The surface this nanobody covers on its target, a DUF6950 family protein from the Rhizobium/Agrobacterium group, consists of a helix near the N terminus and neighbouring strands and loops. It mixes hydrophobic side chains with charged ones.

Target sequence: MTGSLEDALRAHIEATGTTPCEWGKSDCTSFAAAWIETVHGRPVKRPRWKSKERAMALIKKRGSLLDLWSDVLGDFGLLRGMDGMVPEPGDVGLINTHLAGVVGGIFVKPHLFAWRGEPFGTRLMHIRSFEAFWSIR

Starting nanobody: EVQLQASGGGLVQPGGSLRLSCAASGITSSTWLLSWYRQAPGKQREVVATIDDRGDTDYQDSVEGRFTISRDMAKNTVYLQMNSLKPEDTAVYFCNAFLLEHLRYDYWGQGTQVTVSS

Computed backbone of the complex, before any changes:
């Protein structure tokens, strides 16, 4: 395997750097799901939505974005990180932001997070904490 | 080779202002972050402001509204305008670069001391 996980992650982030952030197509959940599918070569079964309003209704019905991601990623077979562990490059997870609330994305480093921000592109953000992460391996 | 040169620190009274500069060279990547970090005595180094290759900015909560990060592409320089300075802003400030093409590496400049004191 000459292409590293890091090379694939760089390519994934670059490929999404100029695309519109569209609910249901290229939002934060879709960004992480596409990454998981790239790494594992099989689909992530997950709820779909076509609007922000429908996404938020679905999340509320599940309880939270954490509950939704826990169900979906658990069913896929990803291990959730334990207390005291730090994410590794490529792991997916959830962080809490003051502006947008809880958002999903991909860890580039334990304290550097890639995520889909409106209106377009993939952004890198320094973080001090996370809500949860799941091993990409 | 990426090189970062930070300057502009000093002693200032509470409520005063300072402007830090970070001269950056050797950044050839199209995707990057330039950040200001600070480290107060006895504290861990923390990010205070970030600007990316698209001009998007992000700030630590404690400095938002008081600090402004900006860039001059012609001079390859990033600035941190620090207004309404408080004693708790006292720290050594560092310039940092992250390049997506060098995902495993961070690049650091030398620190510049900021002291806010009567």
């Amino acid at each position: 395997m000459t292409g590293s996980l890091e090379d694939a992650l760089r390519a994934h982030i670059e490929a999404t750097g100029t695309t519109p952030c569209e609910w249901g197509k290229s939002d934060c959940t879709s960004f992480a799901a596409a990454w998981i599918e790239t790494v594992h070569g099989r689909p992530v079964k997950r709820p779909r939505w076509k609007s922000k309003e429908r996404a938020m209704a679905l999340i509320k019905k599940r309880g939270s974005l954490l509950d939704l991601w826990s169900d979906v990623l658990g069913d896929f077979g990803l291990l959730r990180g334990m207390d005291g562990m730090v994410p590794e490059p490529g792991d997916v997870g959830l962080i809490n932001t003051h502006l947008a609330g809880v958002v999903g994305g991909i860890f580039v480093k334990p304290h550097l997070f890639a995520w889909r921000g409106e209106p377009f592109g993939t952004r890198l953000m320094h973080i001090r904490s996370f809500e949860a992460f799941w091993s990409i391996r | 080779e990426v090189q970062l040169q930070a300057s502009g620190g000093g002693l200032v009274q509470p409520g005063g202002s300072l402007r830090l500069s970070c001269a950056a060279s050797g950044i050839t990547s199209s995707t990057w972050l330039l950040s200001w970090y600070r480290q107060a005595p006895g504290k861990q180094r923390e990010v205070v402001a970030t600007i990316d290759d698209r001009g998007d900015t992000d700030y630590q909560d404690s400095v938002e509204g008081r600090f402004t990060i900006s860039r001059d592409m012609a001079k390859n320089t990033v600035y941190l305008q620090m207004n309404s300075l408080k004693p708790e802003d006292t720290a050594v400030y560092f310039c940092n670069a992250f390049l997506l093409e060098h995902l495993r590496y961070d690049y650091w400049g030398q620190g510049t001391q900021v002291t806010v004191s009567s």

Residues are numbered sequentially along each chain, not by an antibody scheme. Every structure here, and every gain, loss or tie, is estimated by computation rather than measured.

At the start, CDR3 spans helix and strands. Its F98 lies against target V108, K109, L112 and L124, its L100 against target R10, I13 and E14, and its R104 and D106 form salt bridges with target E6 and K109. CDR2 reaches target G17, F120, R123 and M125, while binder S35, Y37, V47 and T50 surround target H126. Each variant is built on, and compared with, the best design so far, called the parent sequence.

The first variant, R54->L + E101->R + R104->S, is a far poorer predicted binder. In the parent sequence, R54 hydrogen-bonds to the backbone of target G17 and rests on target F120, R104 pairs with target E6, and E101 only grazes target R10. The variant has no reliably modelled position on the target, so the lost salt bridge is just one possible cause.

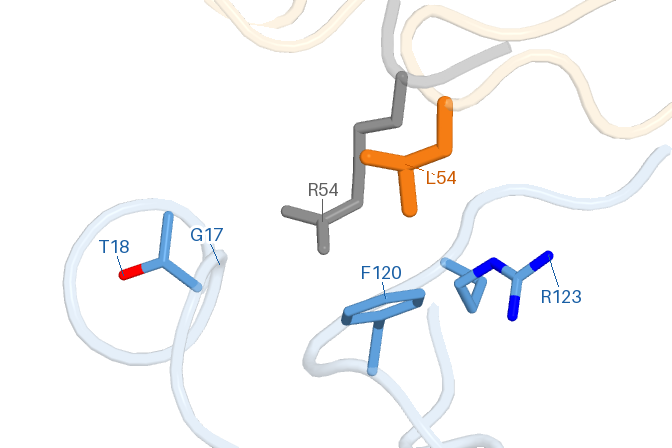
R54->L near target G17, T18, F120 and R123, with the old side chain gray, the new one orange and target residues blue. Here and below, any dashes link polar atoms that lie close in one sampled model; only those that persist from model to model count as bonds in the text.

R54->M + D106->L also gives a much poorer predicted binder. Methionine cannot make arginine's hydrogen bond to target G17, and leucine puts an uncharged, greasy group where aspartate meets target K109. With the complex uncertain, these effects cannot be separated.

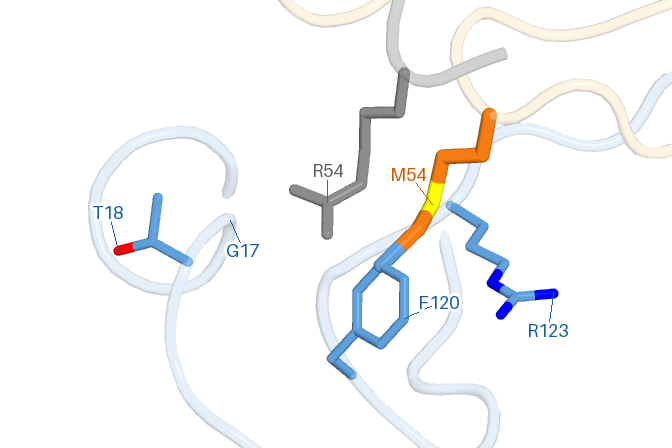
R54->M beside target G17, T18, F120 and R123.

With D58->L + L100->M, the nanobody is a poorer predicted binder. Binder D58 originally touches target M125, and L100 sits against the target helix. A flexible methionine may fit there less well than a branched side chain, but no dependable structure emerges to show it.

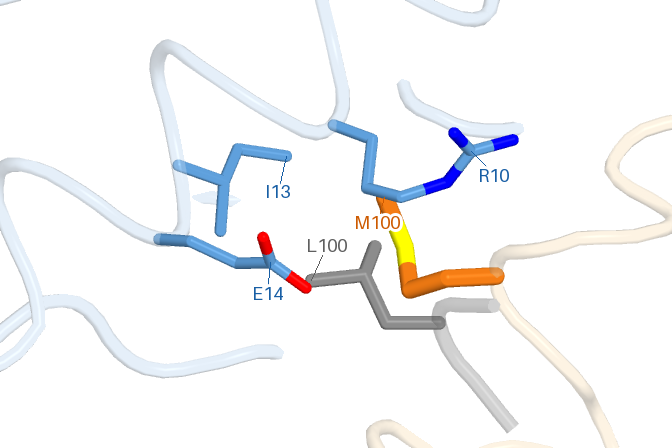
L100->M with target R10, I13 and E14.

E101->R + H102->D leaves predicted binding about the same. Binder residue 101 merely brushes target R10 with either charge, and residue 102 makes no lasting contact before or after, which probably explains the tolerance. The starting design remains the parent sequence.

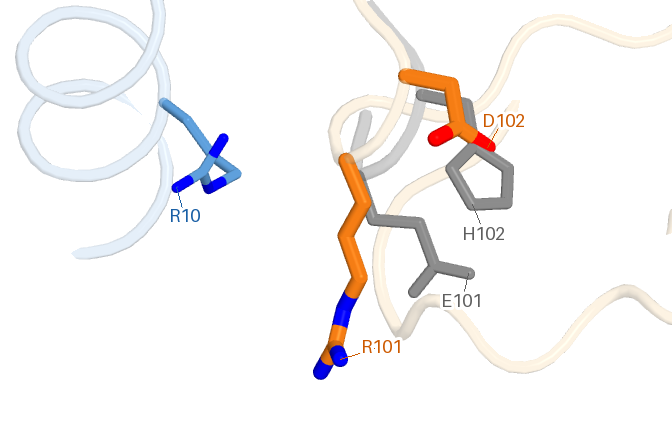
E101->R and H102->D near target R10.

D56->Q + E101->R + L103->M makes a better predicted binder. In CDR2, Q56 exchanges a salt bridge with target R123 for a hydrogen bond and packing. In CDR3, R101 makes a backbone hydrogen bond to target R10, and M103 keeps leucine's contacts with target E6 and V108 while reaching target L9 and R10. Methionine's longer chain plausibly covers the helix better, although no substitution is isolated here. This variant becomes the parent sequence.

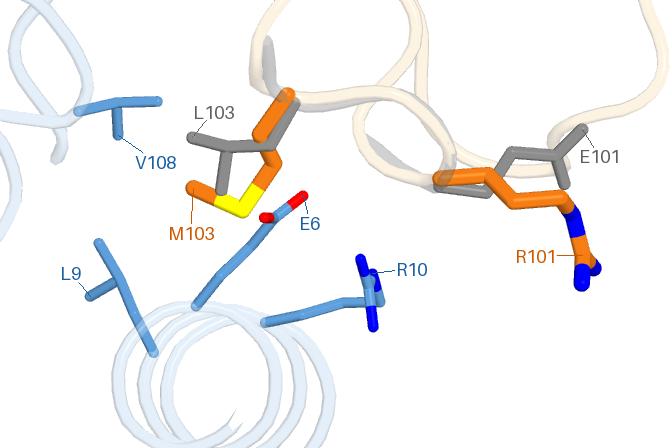
L103->M and E101->R with target E6, L9, R10 and V108.

R54->T + F98->Y yields a poorer predicted binder. The short threonine gives up arginine's hydrogen bonds to the backbone of target G17 and T122 and its contact with target F120, and binder D58 leaves target M125. Y98 touches the same target residues as phenylalanine. Its hydroxyl might be unwelcome in that largely hydrophobic patch, but either substitution could be responsible.

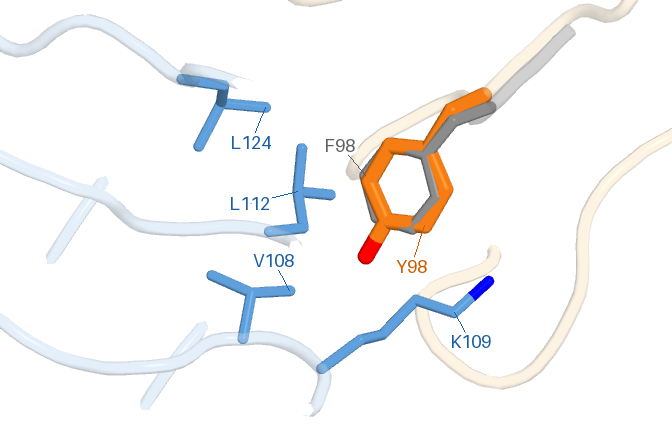
F98->Y among target V108, K109, L112 and L124.

F98->W + L100->V + R101->Q is neither a better nor a poorer predicted binder. W98 keeps target V108, L112 and L124 but loses K109, and the smaller V100 no longer reaches target I13. The backbone hydrogen bonds to target R10 go too, as does binder D58's contact with target M125. The contacts do not explain why these losses cost so little, and the parent sequence stays.

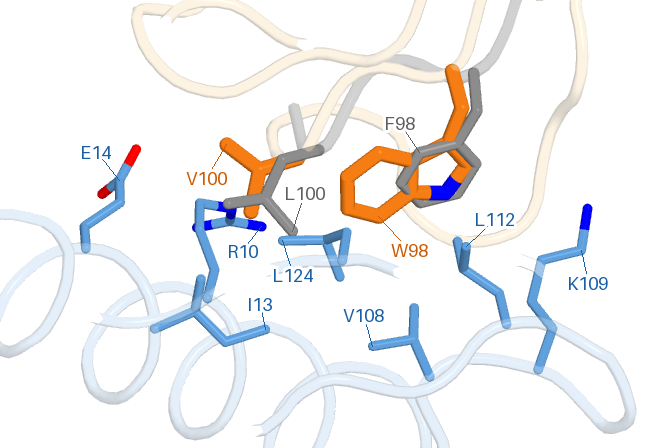
F98->W and L100->V with target R10, I13, E14, V108, K109, L112 and L124.

L33->N + L100->T + R101->V is a far poorer predicted binder, with no trustworthy placement on the target. In the parent sequence, L33 touches target L124, L100 meets target R10, I13 and E14, and R101 has its backbone hydrogen bond to target R10. Making both leucines polar probably weakens the hydrophobic cover over strand and helix.

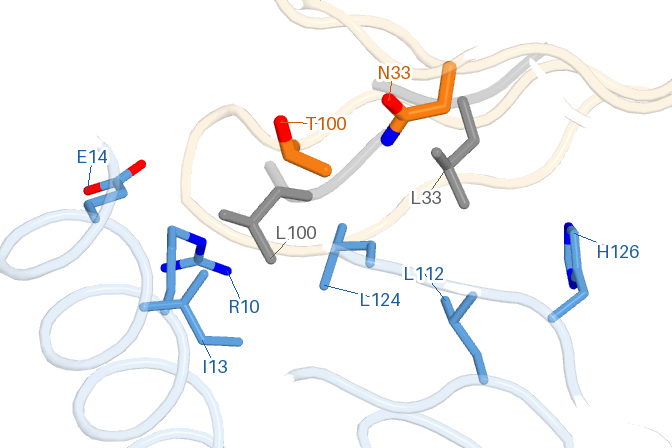
L100->T and L33->N, laid onto the earlier design's pose, with target R10, I13, E14, L112, L124 and H126.

The substitutions L100->K + R101->Y + D106->L produce a much poorer predicted binder. The new contacts cannot be assigned, but lysine would bring a positive charge next to target R10 and the hydrophobic I13. Tyrosine adds a bulky ring near that arginine, and leucine removes the salt bridge to target K109.

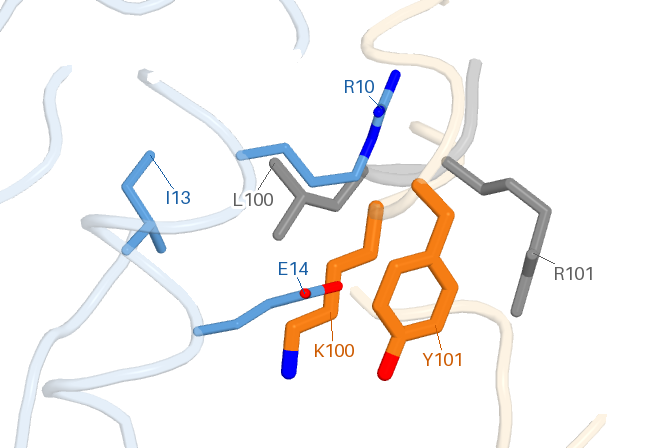
L100->K and R101->Y, laid onto the earlier design's pose, with target R10, I13 and E14.

L100->P + R101->A likewise makes a far poorer predicted binder, and its docking is uncertain. Both original residues make backbone hydrogen bonds to target R10. Proline lacks an amide hydrogen and restricts the backbone, so it may distort CDR3 as well as sacrificing leucine's fit against the helix.

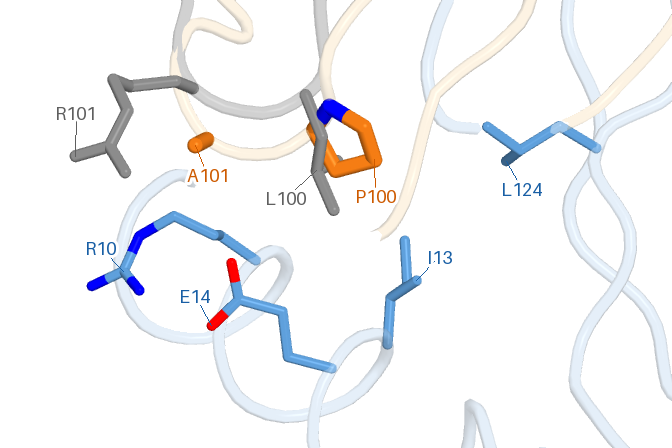
L100->P and R101->A near target R10, I13, E14 and L124.

With S35->N + R54->N, predicted binding is essentially unchanged, and the parent sequence is kept. N35 preserves serine's hydrogen bond to target H126, whereas N54 retains none of arginine's contacts. Binder D58 also loses target M125, and L100 its backbone hydrogen bond to target R10. R54 thus appears dispensable here, a warning against blaming its removal alone for the earlier declines.

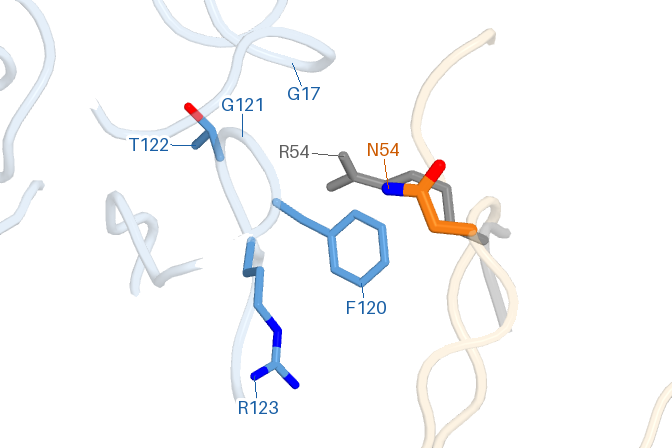
R54->N beside target G17, F120, G121, T122 and R123.

D52->N + R54->Y + L100->I gives a better predicted binder. N52 hydrogen-bonds to the backbone of target L124, where aspartate has no stable contact. Y54 lays its ring along target F120, G121 and R123 and hydrogen-bonds to the G121 backbone. I100 loses leucine's backbone hydrogen bond but keeps the helix packing and adds target V108 and L124, so branching nearer the backbone seems to suit the space between helix and strands.

Elsewhere, binder D58 and Y59 gain a salt bridge and a backbone hydrogen bond, respectively, with target R128, while binder S35 releases target H126 and D58 releases target M125. The credit cannot be divided, and all three substitutions enter the parent sequence.

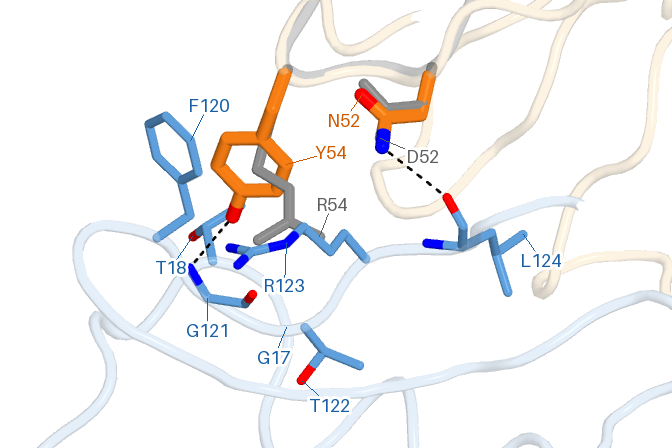
R54->Y and D52->N, with the old binder laid onto the new pose, beside target G17, T18 and F120 through L124.

I100->L + Y105->T is a far poorer predicted binder. Leucine here touches only target R10 and I13, giving up target E14, V108 and L124. Binder L33 loses target L124, Q56 loses its hydrogen bond to target R123, and Y54 shifts its hydrogen bond from target G121 to G17. This suggests that isoleucine matters. However, although binder residue 105 has no persistent target contact in either form, it could influence the shape of CDR3.

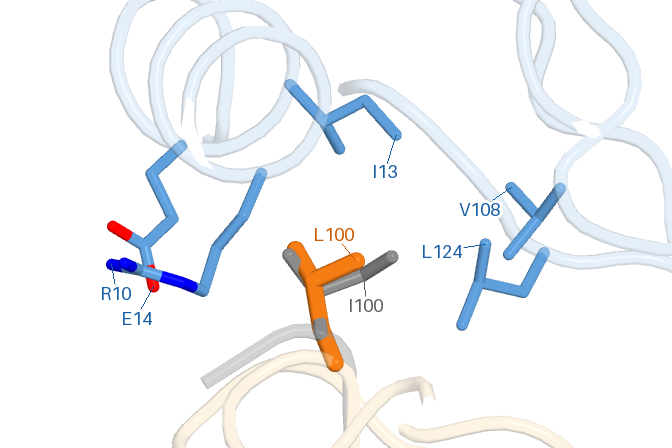
I100->L with target R10, I13, E14, V108 and L124.

T31->F + Q56->E results in a better predicted binder. In CDR1, threonine touches only target L124, whereas phenylalanine spreads across target I13, E14, G17 and T122, linking helix and loop. E56 stays against target F120 and turns the hydrogen bond with target R123 into a salt bridge. Broader packing and charge pairing may together outweigh the lost contacts of binder L33 with target L124 and binder I100 with target E14. Both substitutions are carried forward.

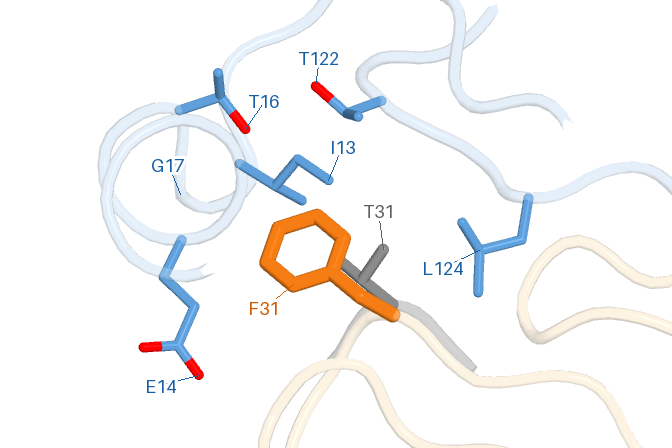
T31->F among target I13, E14, T16, G17, T122 and L124.

F31->I + D106->N is about as good a predicted binder as the parent sequence, which is retained. I31 keeps target I13 and T122 and trades target E14 and G17 for L124, while binder L33 and I100 recover their contacts with target L124 and E14. N106 drops the salt bridge to target K109, so that pair is apparently either minor or compensated.

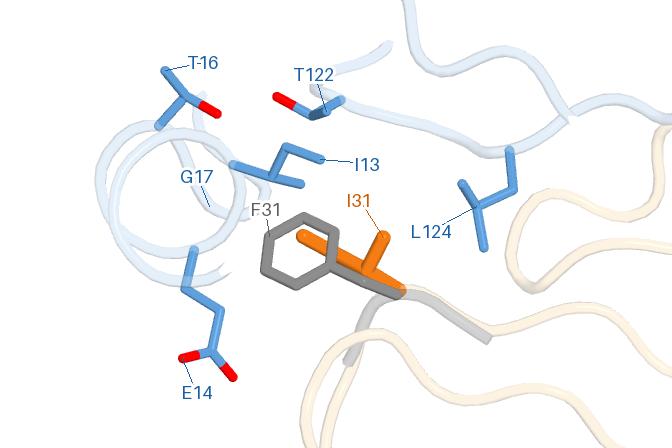
F31->I among target I13, E14, T16, G17, T122 and L124.

The best design overall carries T31->F + D52->N + R54->Y + D56->E + L100->I + E101->R + L103->M. It is a far better predicted binder than the start, and its interface is modelled with confidence.

Final nanobody: EVQLQASGGGLVQPGGSLRLSCAASGITSSFWLLSWYRQAPGKQREVVATINDYGETDYQDSVEGRFTISRDMAKNTVYLQMNSLKPEDTAVYFCNAFLIRHMRYDYWGQGTQVTVSS

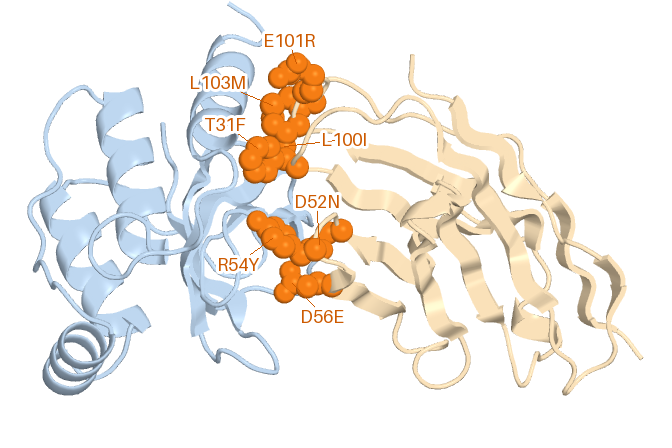
The whole final complex, with the target pale blue, the binder pale orange and side chains that differ from the start as orange spheres.

The predictions favor a binder that covers the target's helix and adjoining strands with hydrophobic side chains: isoleucine at binder position 100 between target I13, V108 and L124, phenylalanine at 98 over the strands, methionine at 103 along the helix, and phenylalanine at 31 where helix meets loop. Tryptophan at 98, valine at 100 and isoleucine at 31 appear tolerable in the combinations tried. In CDR2, they favor N52 and Y54 for hydrogen bonds to the target backbone, and acidic residues at 56 and 58 facing target R123 and R128. Binder R101, R104 and D106 complete the charge pairing with target E14, E6 and D7, and K109, respectively.

The main things to avoid are polar, charged or proline residues at binder position 100, and leucine at 106. These occur only in much poorer predicted binders, though always alongside other substitutions, so their individual costs remain inferences.